Changing a nanobody against the carrier domain of gramicidin S synthase 1

The target is the carrier domain of gramicidin S synthase 1 from Brevibacillus brevis, an enzyme of peptide antibiotic assembly. The site centres on one helix and the stretch that follows it. None of these binders has been made or assayed, so every structure and outcome is a prediction.

Target: APRNEIEETLVTIWQDVLGIEKIGIKDNFYALGGDSIKAIQVAARLHSYQLKLETKDLLKYPTIDQLVHYIKDSK

Starting nanobody: QVQLQESGGGLVQAGGSLRLSCTASGRTDSILLMGWFRQAPGKEREFVATVYWDDGMTDYADSVKGRFTISRDNAKNTVYLQMNSLKPEDTAVYYCAAFVIIRGRYSNAKTYWGQGTQVTVSS

A model of the two together, with the target as the first chain:
């Protein structure tokens, strides 16, 4: 899928998991109220799109912008 | 709703092994992954291991890699945690979790928890 579709998918996932309507691609997941449980929920949603993410990856790349870059580079 | 029932906890000497089981019931067709968390006295609940229901992909906390193995039996709606080479620092209440995501335009991510099973590792 195009890069913009991955960003849009991540915005939707973060909105659902965090319960927040306004999500910017440079917002920090943990600053918005994310935690390890919510990180697993994000990873599970991405897994269903065949996008692999380990639980610890969101600690290293806590913004959508960083995470999109990581997803595209790693597989 | 998903209900989770854990079993297999107990008291064991350091270096020993335990196997935890967790069986899911209710609306289990929406489960994407199951896993284990633990909480020691005075500490926050921490991730231990997860396994995806569809393909069996696993993930582990660094503190348990090589000692613990998570596995699943989809036919029995059961997840297992084989804990080997146990250390006193593994002492905690172990909680089973099921992660359910309802697909759709507006869906809620839900996590269901068991009641917990005590694991005590004596030195």
């Amino acid at each position: 899928a195009p890069r913009n579709e991955i960003e849009e998918t991540l915005v939707t996932i973060w909105q659902d998991v965090l319960g927040i309507e306004k999500i910017g691609i440079k917002d920090n997941f943990y600053a918005l109220g994310g935690d390890s449980i919510k990180a697993i929920q994000v990873a599970a949603r991405l897994h269903s799109y065949q996008l692999k993410l380990e639980t610890k990856d969101l600690l290293k790349y806590p913004t959508i912008d960083q995470l999109v870059h990581y997803i595209k580079d790693s597989k | 709703q998903v209900q989770l029932q854990e079993s297999g906890g107990g008291l064991v000497q350091a270096g020993g092994s335990l196997r935890l089981s967790c069986t899911a019931s209710g609306r289990t067709d929406s489960i994407l992954l199951m896993g284990w968390f633990r909480q020691a006295p005075g500490k926050e609940r921490e991730f231990v291991a997860t396994v995806y229901w569809d393909d069996g992909m696993t993930d582990y906390a660094d503190s348990v890699k090589g000692r613990f193995t998570i596995s699943r039996d989809n036919a029995k709606n059961t997840v297992y945690l084989q804990m080997n080479s146990l250390k006193p620092e593994d002492t905690a209440v172990y909680y089973c979790a099921a992660f359910v995501i309802i697909r759709g335009r507006y869906s809620n991510a839900k996590t269901y928890w068991g009641q917990g099973t005590q694991v005590t590792v004596s030195s």

Numbering is sequential along each chain and follows no antibody scheme. Initially, the binder's framework residues F37, F47 and W113, with L33 of CDR1, cover target I37 and I40. CDR2 lies by target H47, E54 and T55, and CDR3 reaches target Q41 and R45. Each mutant is built on the running best and compared with it.

Mutant 1. With Y52R in CDR2 and Y106S in CDR3, the modelled interface deteriorates sharply. Binder Y52 had hydrogen-bonded to the backbone of target A43 and rested against A44 and H47, while binder Y106 only grazed target D16. The mutant cannot be placed reliably. Losing the Y52 ring is the likelier cause, though the changes are not separated.

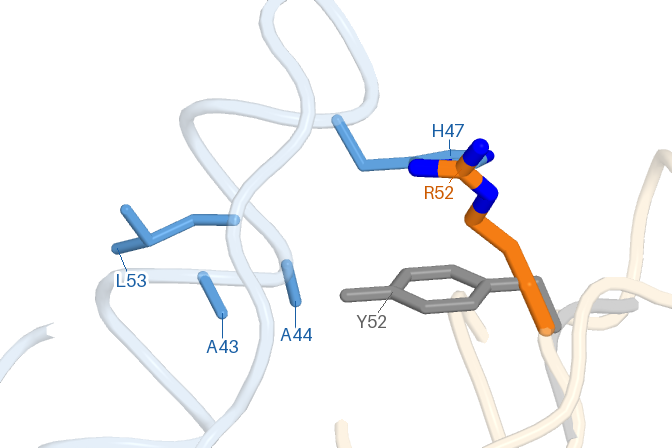
Y52R laid onto the earlier design's pose by target A43, A44, H47 and L53, with the old side chain gray, the new one orange and target residues blue. The close-ups each come from a single predicted structure, whose polar contacts are dashed; the discussion ignores those that don't recur across predictions.

Mutant 2. M57F in CDR2 and A109D in CDR3 together score far above the running best. Binder position 57 moves from target H47 to K52, whose long aliphatic stem suits an aromatic ring. Binder D109 keeps alanine's contact with target Q41 and adds a salt bridge to R45. Either could contribute, and both are carried forward.

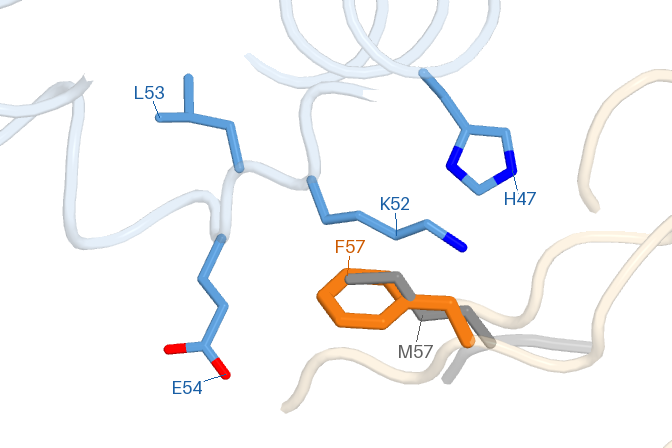
M57F with target H47, K52, L53 and E54.

Mutant 3. The pair D59Y in CDR2 and I102E in CDR3 is computed to be strongly unfavorable. Binder D59 sat close to the like charge of target E54, but also hydrogen-bonded to the side chain and backbone of T55. Tyrosine retains only packing against E54. Binder E102 finds no stable partner, where isoleucine brushed target R45. The lost bonds may outweigh the relief from repulsion.

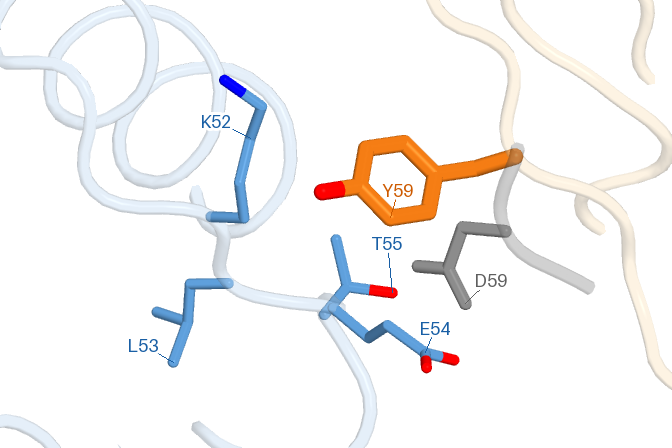
D59Y with target K52, L53, E54 and T55.

Mutant 4. Combining F57I and D59F, both in CDR2, scores far below the running best. Binder I57 gives up target K52 and scarcely reaches H47. Binder F59 lies against target E54 but has no polar group to offer T55. Binder Y52 also loses a hydrogen bond to the backbone of target A44, suggesting a wider disturbance of the loop.

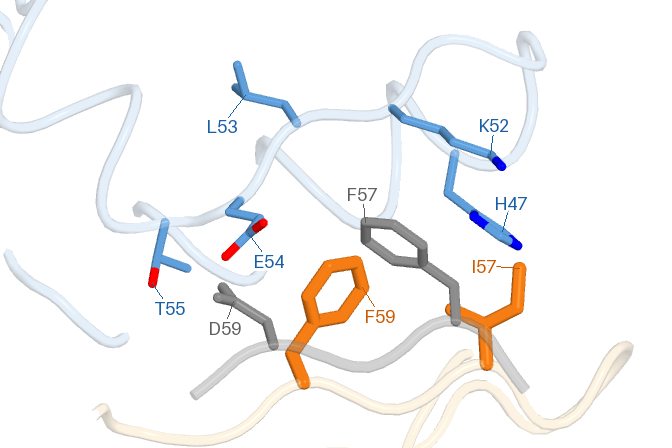
D59F and F57I with target H47, K52, L53, E54 and T55.

Mutant 5. D109S, alone in CDR3, is computed to be unfavorable. Serine is shorter and neutral: the salt bridge to target R45 disappears, and contact with Q41 becomes marginal. This single change supports a real role for the aspartate in the model.

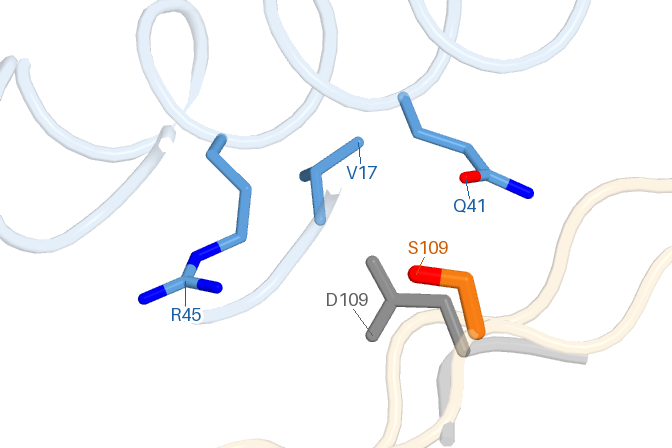
D109S with target V17, Q41 and R45.

Mutant 6. When T50I in CDR2 joins F99V in CDR3, the modelled interface deteriorates. Binder I50 now packs against target I40, which threonine only skimmed, but binder V99 nearly loses the contact that phenylalanine made there. Extra hydrophobic bulk on one side apparently fails to replace the ring on the other.

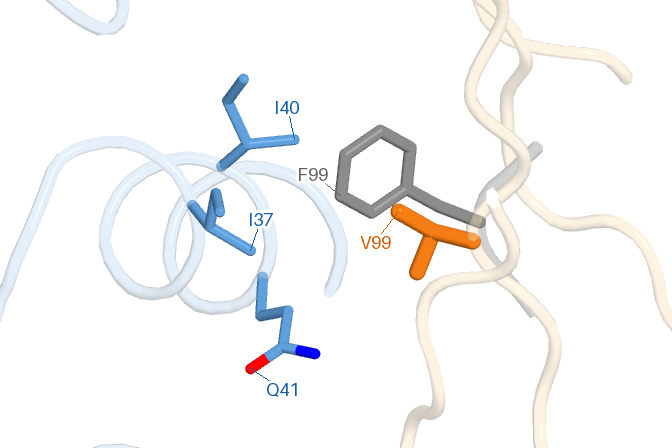
F99V with target I37, I40 and Q41.

Mutant 7. T50K in CDR2 with G104D in CDR3 scores below the running best. Binder K50 gains a hydrogen bond to target T55, and binder D62 a salt bridge to target K56. Binder D104 holds no lasting contact, where glycine lightly touched target D16 and R45. The contacts do not explain the decline; putting a charge near target I40 or losing glycine's flexibility might.

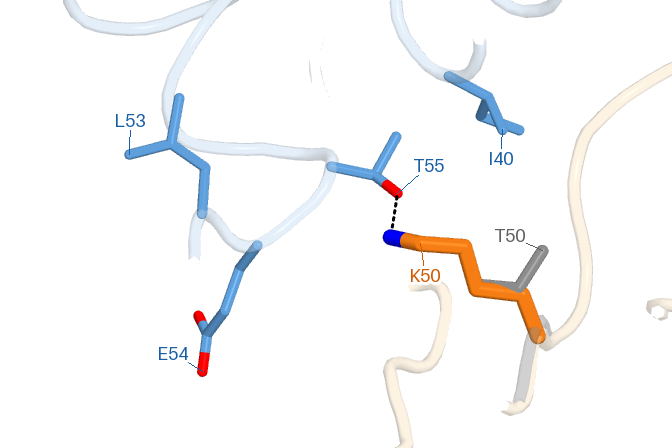
T50K with target I40, L53, E54 and T55.

Mutant 8. L33D in CDR1 plus R105Y in CDR3 is computed to be very unfavorable, and no dependable pose emerges. Binder L33 had been in light contact with target I40 and A44, as had binder R105 with target D16. A carboxylate beside a hydrophobic patch is costly to desolvate, but removing a positive charge near D16 could also matter.

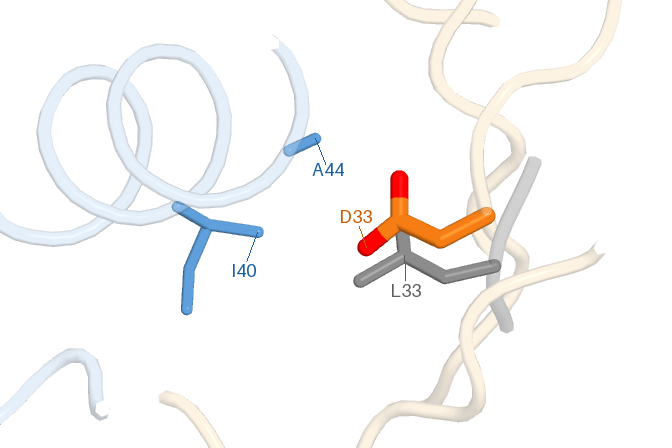
L33D with target I40 and A44.

Mutant 9. With I102A in CDR3, the modelled interface improves. Isoleucine only brushed target R45, whereas binder A102 hydrogen-bonds to it through the backbone. Binder R105 now packs on target T12 and forms a salt bridge with D16, and binder L32 meets target A44. The smaller side chain probably lets the loop settle differently. This becomes the running best.

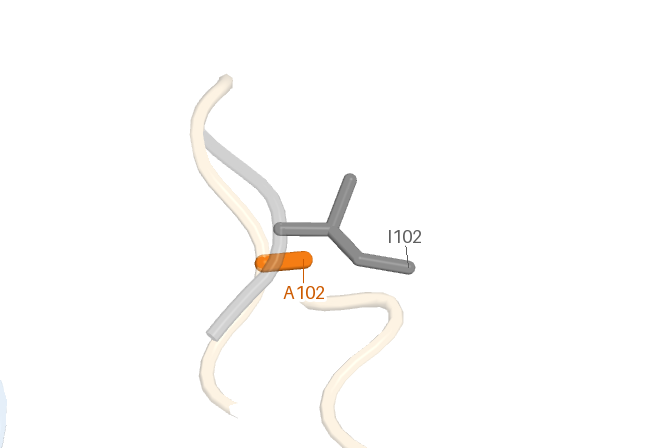
I102A, with no target residue near enough to be drawn.

Mutant 10. F57M and D59R, both in CDR2, score far below the running best. Binder M57 returns from target K52 to H47. Binder R59 turns the repulsion with target E54 into a salt bridge, but abandons T55. Binder Y52 loses its bonds to the target backbone, and binder F47 leaves target I40. A new charge pair evidently does not compensate for these losses.

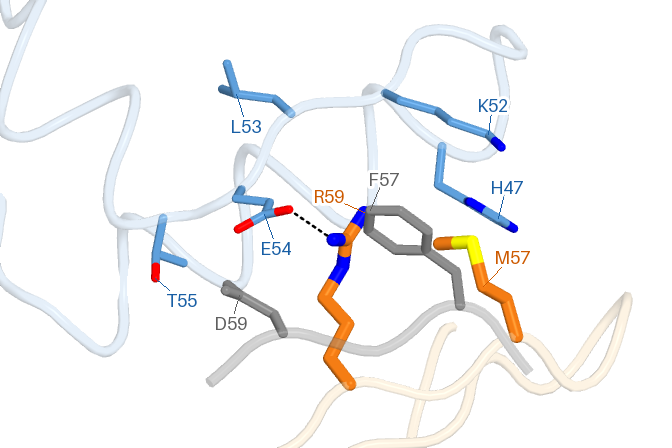
D59R and F57M with target H47, K52, L53, E54 and T55.

Mutant 11. Under D109H in CDR3, the modelled interface deteriorates. Histidine makes a backbone hydrogen bond with target Q41 and leans on R45, but the salt bridge is gone. Binder I101 loses target A44 and R45, and binder A102 loses its bond to R45. As with serine, the missing negative charge is a plausible cause.

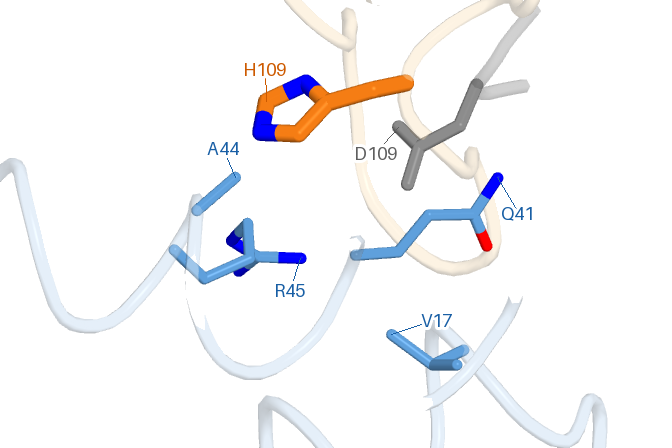
D109H with target V17, Q41, A44 and R45.

Mutant 12. L32D in CDR1 is computed to be favorable and is carried forward. Leucine had packed against target A44, while aspartate has no persistent target contact, so the contacts leave the gain unexplained. This position may simply be exposed enough to prefer a polar side chain.

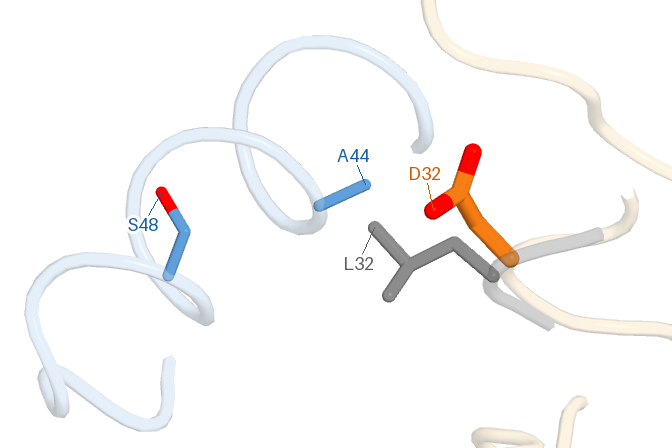
L32D with target A44 and S48.

Mutant 13. Given Y52K in CDR2 and G104L in CDR3, the modelled interface deteriorates greatly. Binder K52 still touches target H47, but lacks tyrosine's packing on A44 and its bonds to the A43 and A44 backbone. Binder D54 also lets go of target H47, and binder L104 loses glycine's faint contact with target D16. A flexible cation seems a poor substitute for tyrosine, although the glycine change may share the blame.

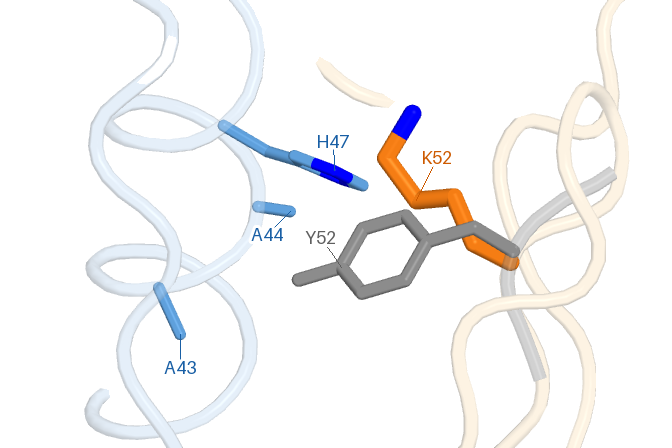
Y52K with target A43, A44 and H47.

Mutant 14. R103K in CDR3 scores about level with the running best and is not kept. Neither side chain engages the target consistently, and the charge is conserved, so little effect is expected.

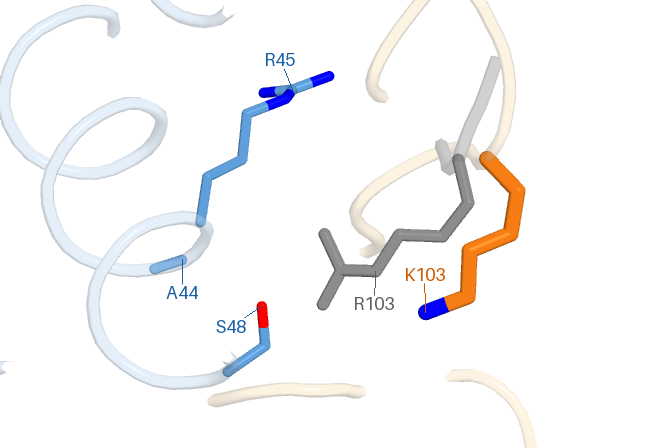
R103K with target A44, R45 and S48.

Mutant 15. F57K in CDR2 is computed to be unfavorable. The ring's packing against target K52 is lost, and the new lysine hardly reaches target H47. This single change supports phenylalanine here: isoleucine, methionine and lysine all fail to reproduce its contact, and lysine may also be repelled by target K52.

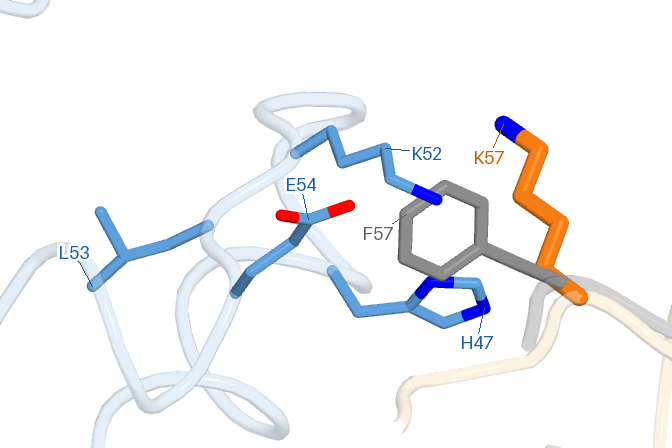
F57K with target H47, K52, L53 and E54.

Mutant 16. D55A in CDR2 scores below the running best. The aspartate had hydrogen-bonded to target H47 and formed a salt bridge with target K52, and alanine can do neither. Binder D54 loses its own bond to target H47, suggesting that the neighbouring aspartates work together.

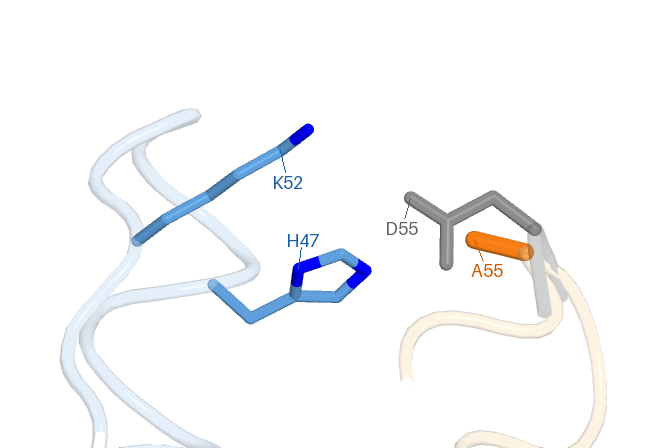
D55A with target H47 and K52.

The best design overall is mutant 12, which carries L32D, M57F, I102A and A109D. It scores far above the start, and its interface is predicted with confidence.

Final nanobody: QVQLQESGGGLVQAGGSLRLSCTASGRTDSIDLMGWFRQAPGKEREFVATVYWDDGFTDYADSVKGRFTISRDNAKNTVYLQMNSLKPEDTAVYYCAAFVIARGRYSNDKTYWGQGTQVTVSS

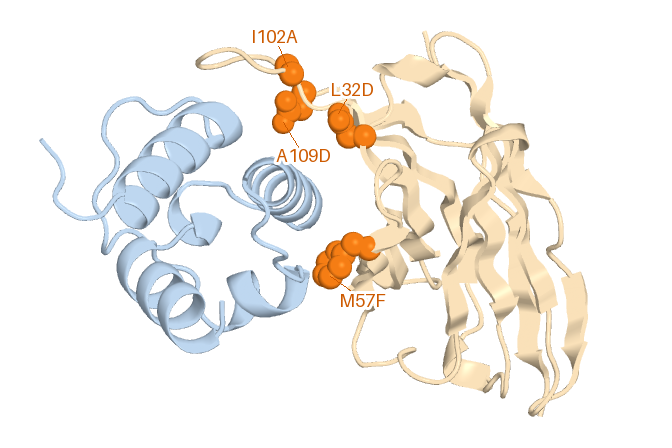
The final complex, with the target pale blue, the binder pale orange and side chains that differ from the start as orange spheres.

The predictions favor hydrophobic cover for target I37 and I40, supplied by binder L33, F37, F47, F99 and W113. They also favor acids facing the target's basic side chains: binder D109 at target R45, and binder D55 at target H47 and K52, supported by D54. Aromatic rings suit binder Y52, against target A43, A44 and H47, and binder F57, against target K52. In CDR3, a small residue at 102 is preferred, and accompanies binder R105 reaching target D16. Aspartate is favored over leucine at binder position 32.

The clearest changes to avoid are removing the acid at binder 55 or 109 and replacing the ring at 57 with lysine. Evidence from paired changes also argues against cations at 52, charge at 33, shrinking F99, and replacing G104. Finally, the predictions favor keeping binder D59 and its hydrogen bonds to target T55, despite the like charge of target E54 beside it.